A lone histidine sits in a loop beside the largely nonpolar helical surface that forms this binding site. The target was a putative pterin-4-alpha-carbinolamine dehydratase from a Xanthomonadales bacterium, and the binder was a helical miniprotein of 92 residues.

Target sequence: MTELAKMHCQARQGEADRLPKSETHRWLAELPRWELSADGHSIVRNFKFPDFLTAVAFVNVLAAMAEAENHHPDLELGYGRCSVHFNTHDVGGLSLNDFICASKTDALYAASGADRE

Starting binder: NKEEKEFLKGVTAEDVRSAIDLLENILEAAKEMDPNDKFFVRMAEAIAEHIEKQVEQLLAFDNEEAKKRLEKLKKRVEKFKKRLEKARKANQ

The two are predicted to dock like this:
């Protein structure tokens, strides 16, 4: 379990809580499967599953984590796939919460057994 | 839950099996969480509650093999939830 996966989300707001570009790239280096969005304000990973029902099951478990952290992703769900987007609206970009939740999402996916390329 | 039943009409027995595999694997991983860390206990409780709800939805299928696994998973979740409740009280 990564250092990020052991952390928990905290309330974030304003410029002081927005990650500078250098810190964003530092944290992204620890999450090689996640990509920065074109506008630089979100991180995104696409997850694969054998079917729609299994993807839905994962999304529900992910929702449980998001509620516990009080930090929620945007989701795109389709047959056998889910795209998970994290951003922090209250800071106008990315905060540490986005990377914490991305790391926990990776841990959930690995635990699920669905992370076969 | 009419809308949930309509959603499940296109679901195969193999899809149900895959979903059960995912839930079982996550439950087993959640059991590895530190019971002395109140944050992880709360997260595990939320995960267990969602698994329990999904087991009920999956039981809507009339599949004898899946039913046996789901009833067993239901009991494992209930047992884990009791363990988590004890851990939560001990952390207070």
């Amino acid at each position: 379990m990564t250092e990020l996966a052991k952390m928990h989300c905290q309330a974030r707001q304003g410029e002081a809580d927005r990650l500078p570009k250098s810190e964003t790239h530092r944290w992204l280096a620890e999450l090689p499967r996640w990509e920065l969005s074109a506008d630089g304000h979100s991180i995104v990973r696409n997850f694969k599953f054998p079917d729609f029902l299994t993807a839905v099951a994962f999304v529900n478990v992910l929702a449980a984590m998001a509620e516990a952290e009080n930090h929620h992703p945007d989701l795109e769900l389709g047959y056998g796939r889910c795209s998970v987007h994290f951003n922090t609206h209250d800071v106008g970009g990315l905060s540490l919460n986005d990377f914490i939740c991305a790391s926990k999402t990776d841990a959930l996916y690995a635990a699920s057994g669905a992370d076969r390329e | 839950n009419k809308e949930e039943k309509e959603f499940l009409k296109g679901v195969t027995a193999e899809d149900v099996r895959s979903a059960i595999d995912l839930l079982e694997n996550i439950l087993e991983a959640a059991k590895e969480m530190d019971p002395n860390d109140k944050f992880f206990v709360r997260m595990a409780e939320a995960i267990a509650e969602h698994i329990e709800k999904q087991v009920e939805q999956l039981l809507a299928f009339d599949n004898e093999e899946a039913k046996k696994r789901l009833e067993k998973l239901k009991k494992r979740v209930e047992k884990f939830k009791k363990r988590l409740e004890k851990a939560r009280k001990a952390n207070q």

All structures and binding effects described here were computed, and none was tested by experiment. Each trial altered the template, meaning the best binder so far, and was compared with it.

## Trial 1: I26K and F40L

The changes I26K in helix 2 and F40L in helix 3 ranked far worse. In the template, I26 lay against the target's V61 and S112, and F40 against its M1 and K6. The variant could not be placed reliably on the target. A charge beside a nonpolar valine was a plausible cause, but the two changes were not tested separately.

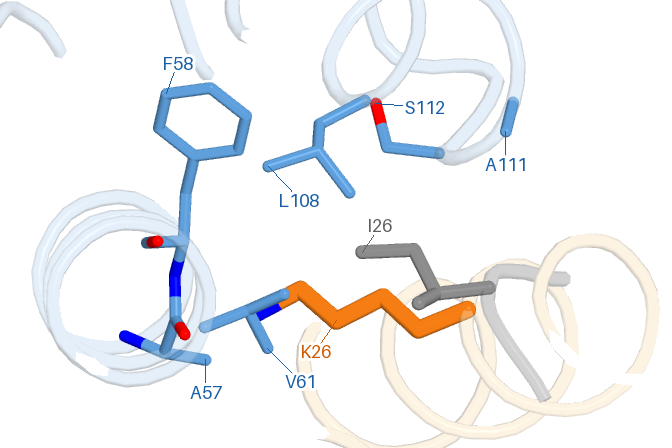
I26K near target V61 and S112, with the variant laid onto the template's pose, the old side chain gray, the new one orange and target residues blue. Each close-up shows one of several predicted models, with close polar atoms joined by dashes; the description keeps to bonds found in a majority of the models.

## Trial 2: A46V

With A46V in helix 3, the modelled interaction got weaker. Valine touched the target's A64, as alanine had, but the binder's neighboring I47 lost contact with target V61. The branched side chain may have held the closely fitted helices apart.

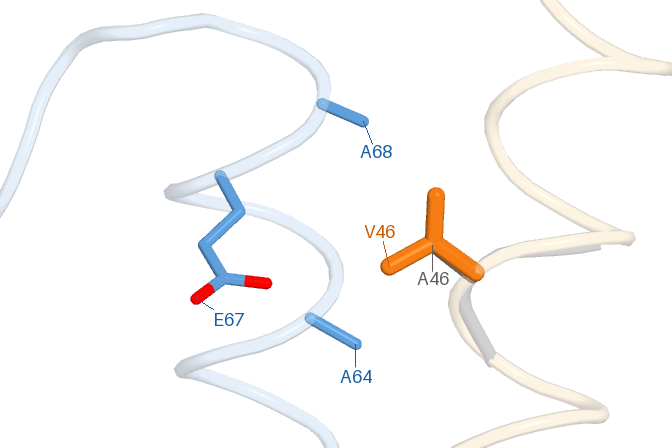
A46V beside target A64, E67 and A68.

## Trial 3: L58V

L58V, farther along helix 3, was inferior by the score. Leucine had reached the target's L53, whereas valine made no lasting contact, and binder D15 also lost its hold on that residue. One carbon shorter, valine probably could not span the gap.

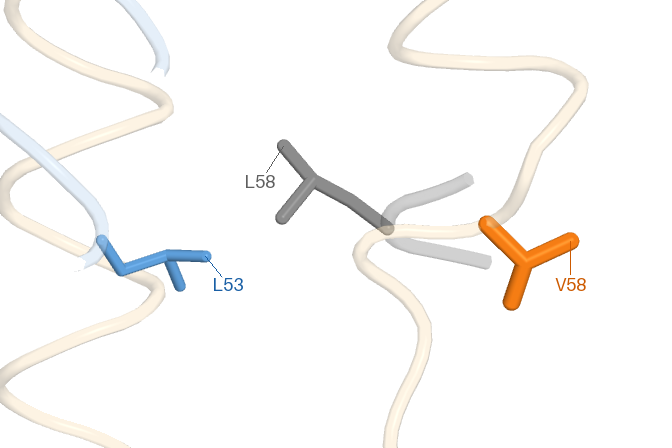
L58V opposite target L53.

## Trial 4: A19I

A19I in helix 2 was predicted to weaken binding greatly. Alanine had nestled against target L53 and formed a backbone hydrogen bond to target T54. Isoleucine touched L53 and A57 on the target but lost that bond. Binder D15, L22 and L58 also lost contacts with target D51, T54 and L53, respectively. The extra bulk apparently disturbed the surrounding fit.

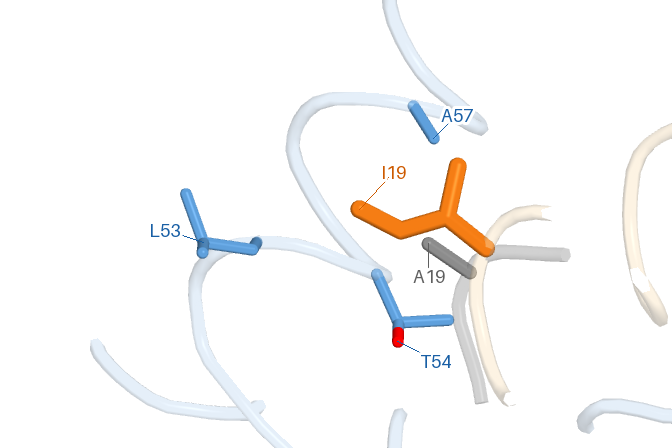
A19I among target L53, T54 and A57.

## Trial 5: M43A and I47L

Together, M43A and I47L in helix 3 ranked much worse. M43 had covered the target's M65 and A68, and I47 its V61. No dependable binding arrangement emerged for the variant. Shortening one nonpolar side chain and reshaping another may have undermined this patch, though their separate effects remained unknown.

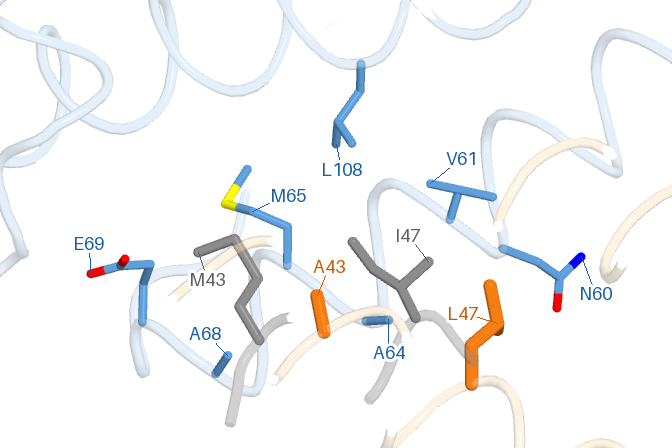
M43A and I47L facing target V61, A64, M65 and A68.

## Trial 6: F7Y

F7Y in helix 1 left the ranking essentially unchanged. Phenylalanine had touched the target's F52, while tyrosine had no steady partner, and binder D15 lost contact with target L53. The aromatic pairing therefore seemed to contribute little, and the template was retained.

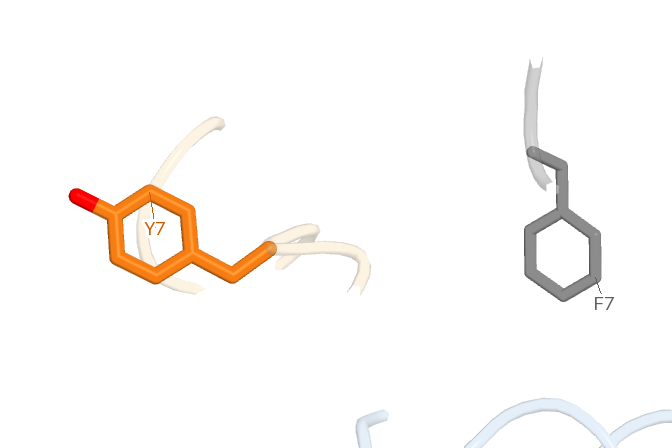
F7Y with the old binder laid onto the new pose and no target residue close enough to draw.

## Trial 7: S18D and L22M

The helix 2 pair S18D and L22M was expected to reduce affinity sharply. Methionine kept leucine's contacts with the target's F49, T54, A57, F58 and S112. Serine had only grazed the target, whereas aspartate lay against its P50 and brought a negative charge near its D51. Binder A19 also lost its backbone hydrogen bond to target T54. Repulsion may have contributed, but a poorer fit of methionine could not be excluded.

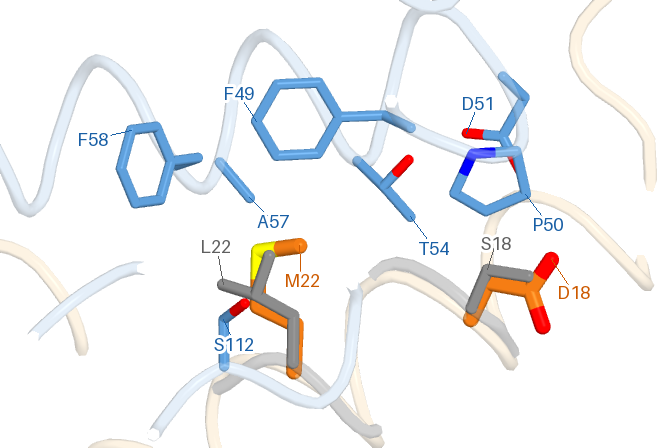
S18D and L22M near target F49, P50, D51, T54 and F58.

## Trial 8: Q54R and L58I

Q54R with L58I, both in helix 3, was far inferior by the score. Q54 had hydrogen bonded to the backbone of target A57 and rested against target N60, while L58 met target L53. The variant's placement was too uncertain to interpret. Either the long, charged arginine or the differently branched isoleucine could have spoiled the fit.

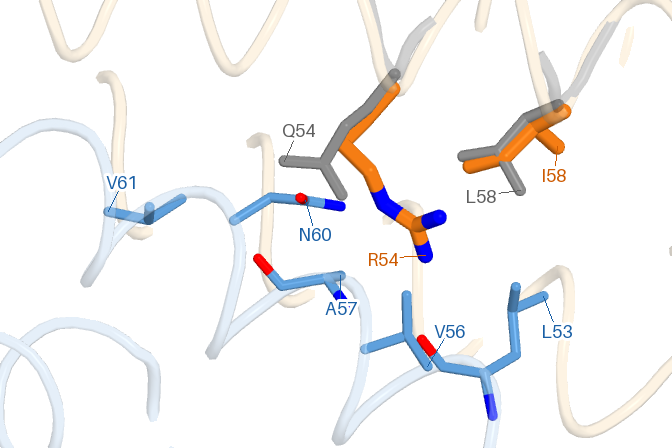
Q54R and L58I near target L53, A57 and N60, with the variant laid onto the template's pose.

## Trial 9: F39G and R42K

F39G and R42K, near the start of helix 3, were predicted to strengthen binding. F39 had lain against the target's loop histidine, H8. Glycine hardly touched it, but binder D37 now contacted H8 and formed a hydrogen bond with it. K42 met target A68, where arginine had lacked a steady partner. Removing the phenyl ring may have let aspartate reach the histidine, although this trial did not separate the changes. The variant became the template.

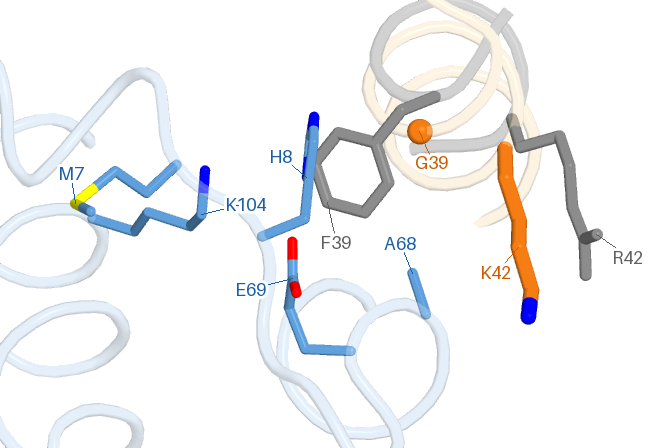
F39G and R42K near target H8, A68 and E69.

## Trial 10: K38P

K38P, at the beginning of helix 3, ranked better and was carried forward. Neither lysine nor proline made steady contact with the target, so the contacts did not explain the gain. Proline often suits the first turn of a helix and may have steadied the backbone beside binder D37.

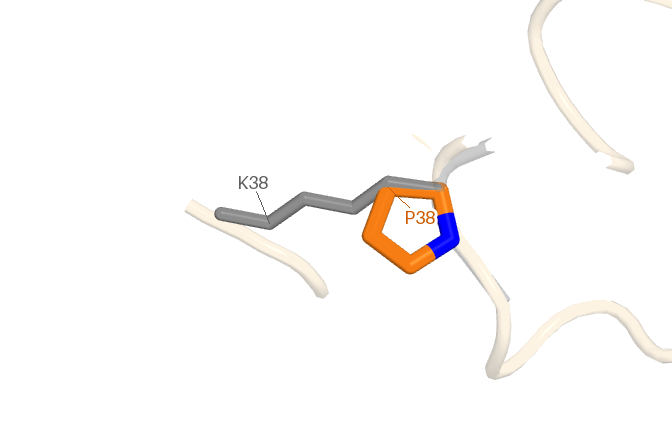
K38P, with no target residue close enough to draw.

## Trial 11: A19E and G39P

When A19E in helix 2 was combined with G39P in helix 3, the modelled interaction got much weaker. A19 had fitted against target L53 and T54, and G39 had skimmed target H8. The variant found no reliable position. Glutamate may have crowded position 19, as isoleucine seemed to, but a second consecutive proline could also have distorted the binder.

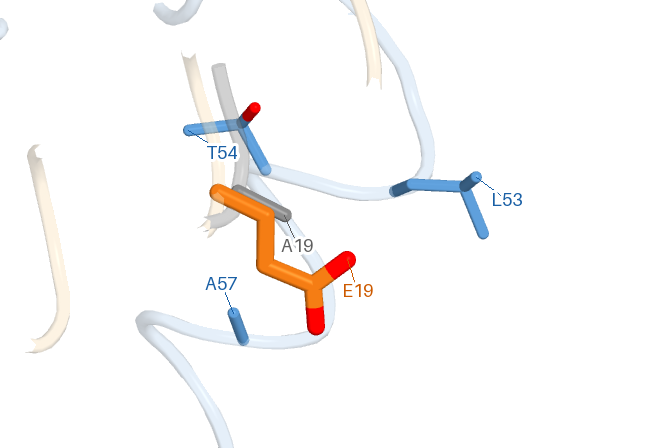
A19E beside target L53, T54 and A57.

## Trial 12: S18P and Q54A

S18P in helix 2 with Q54A in helix 3 ranked about level, and the template stayed. Proline settled against target P50, which serine had only brushed. Alanine gave up glutamine's hydrogen bond to target A57 and scarcely reached target N60. Binder L23, I47 and H50 gained contacts with target A57, A64 and N60, respectively, while binder F7 and D15 lost theirs with target F52 and D51. These shifts may have offset one another.

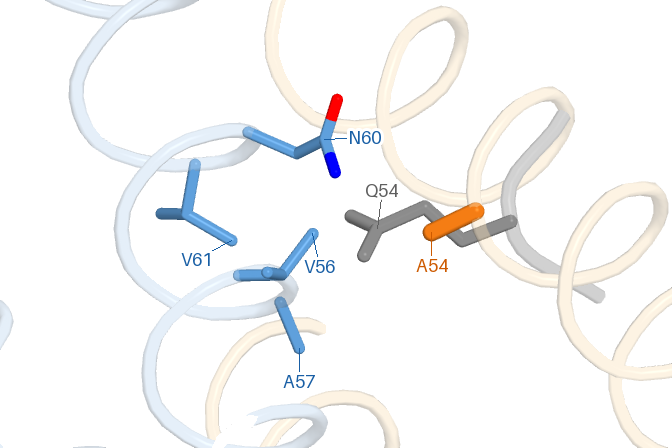
Q54A opposite target A57 and N60.

## Trial 13: D15E

D15E in helix 2 made no appreciable difference to predicted binding and was not kept. Both side chains touched the target's D51 and L53, and both placed a negative charge near D51. Lengthening the acid left that chemistry intact.

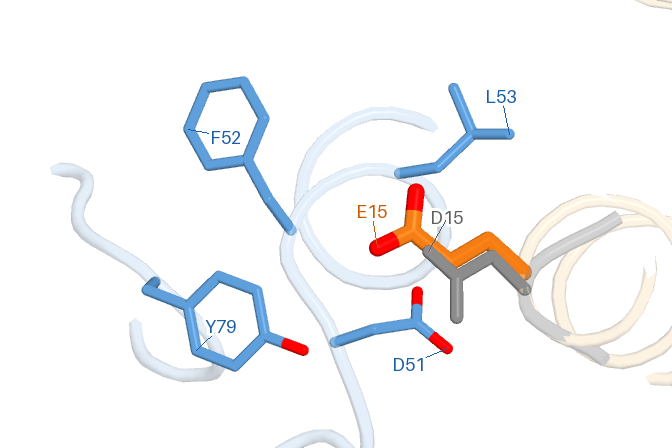
D15E near target D51 and L53.

## Trial 14: H50S

H50S in helix 3 was superior by the score and entered the template. Histidine had hydrogen bonded to the backbone of target N60 and leaned on target A64. Serine kept the bond without the A64 contact. A small hydroxyl group probably supplied the same polar link with less crowding between the helices.

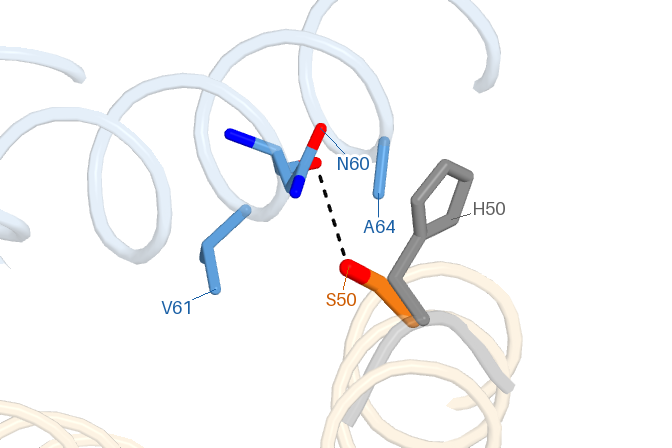
H50S facing target N60, V61 and A64.

## Trial 15: L23R

L23R in helix 2 ranked far below the template. Leucine had only lightly touched the target's A57 and V61. Arginine pressed against A57, while binder Q54 lost both its contact and its hydrogen bond there, and binder D15 parted from target L53. A long, charged group seemed poorly suited to this nonpolar space and may have displaced its neighbors.

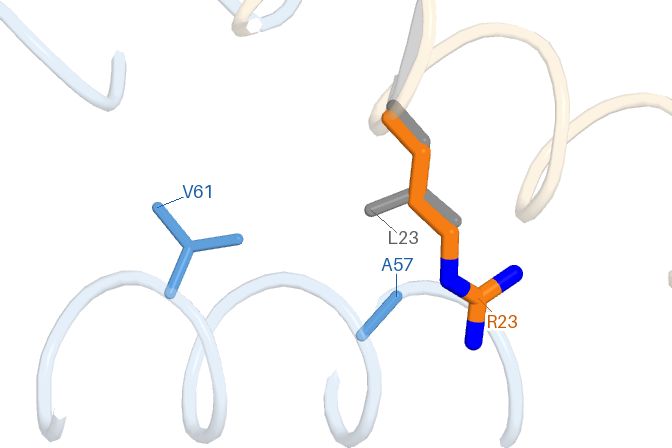
L23R beside target A57 and V61.

## Trial 16: F40K

F40K in helix 3 was expected to reduce affinity. In this template, phenylalanine lay against the target's K6 and H8. Lysine instead hydrogen bonded to the backbone of target A5 and approached the like charge of target K104. Binder I26 gained a contact with target L108, and binder K42 a hydrogen bond to the backbone of target A68, but binder D37 lost its interactions with H8. That loss and the repulsion probably outweighed the gains.

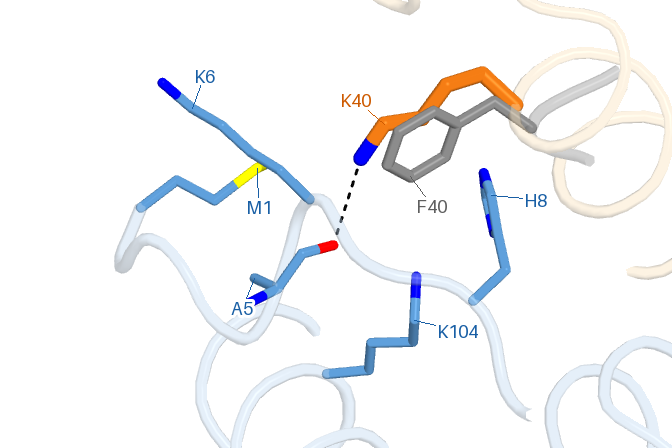
F40K among target A5, K6, H8 and K104.

## Trial 17: V16E and K42R

V16E in helix 2 with K42R in helix 3 scored much like the template, which was retained. Position 16 only grazed target L53 with either side chain, and arginine touched target A68 more lightly than lysine had. Tolerance of this reversal suggested that F39G mattered more in trial 9, though the accompanying V16E left some doubt.

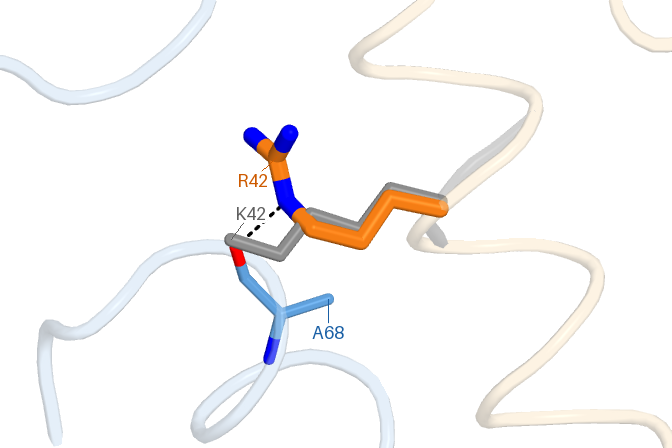
K42R beside target A68.

## What the target wants from a binder

The best design carried K38P, F39G, R42K and H50S. It ranked far better than the start, and its interface was predicted with confidence.

Final binder: NKEEKEFLKGVTAEDVRSAIDLLENILEAAKEMDPNDPGFVKMAEAIAESIEKQVEQLLAFDNEEAKKRLEKLKKRVEKFKKRLEKARKANQ

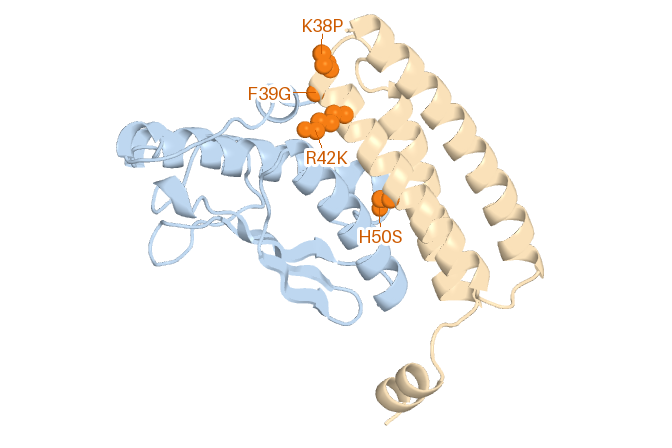
The final complex, with the target pale blue, the binder pale orange and side chains that differ from the start as orange spheres.

The predictions favored a close, mostly nonpolar fit from helices 2 and 3. Binder L22 lay among the target's F49, T54, A57, F58 and S112. Binder I26 and I47 covered target V61, and binder M43 met target M65, A68 and K104. These four residues were changed only in pairs, so their individual importance remained uncertain. Leucine at binder position 58 provided the reach to target L53 that valine lacked.

Where the helices approached closely, the models preferred small side chains: alanine at binder positions 19 and 46, and serine at 50 to bond with the backbone of target N60. Around target H8, they favored binder D37 as a hydrogen bond partner, followed by proline, glycine and an aromatic F40.

The predictions argued against added bulk at binder positions 19 and 46, arginine at 23 and lysine at 40. More tentatively, they disfavored charge at 26 and an additional acid near target D51. New contacts tended not to help when they came at the expense of the neighboring fit.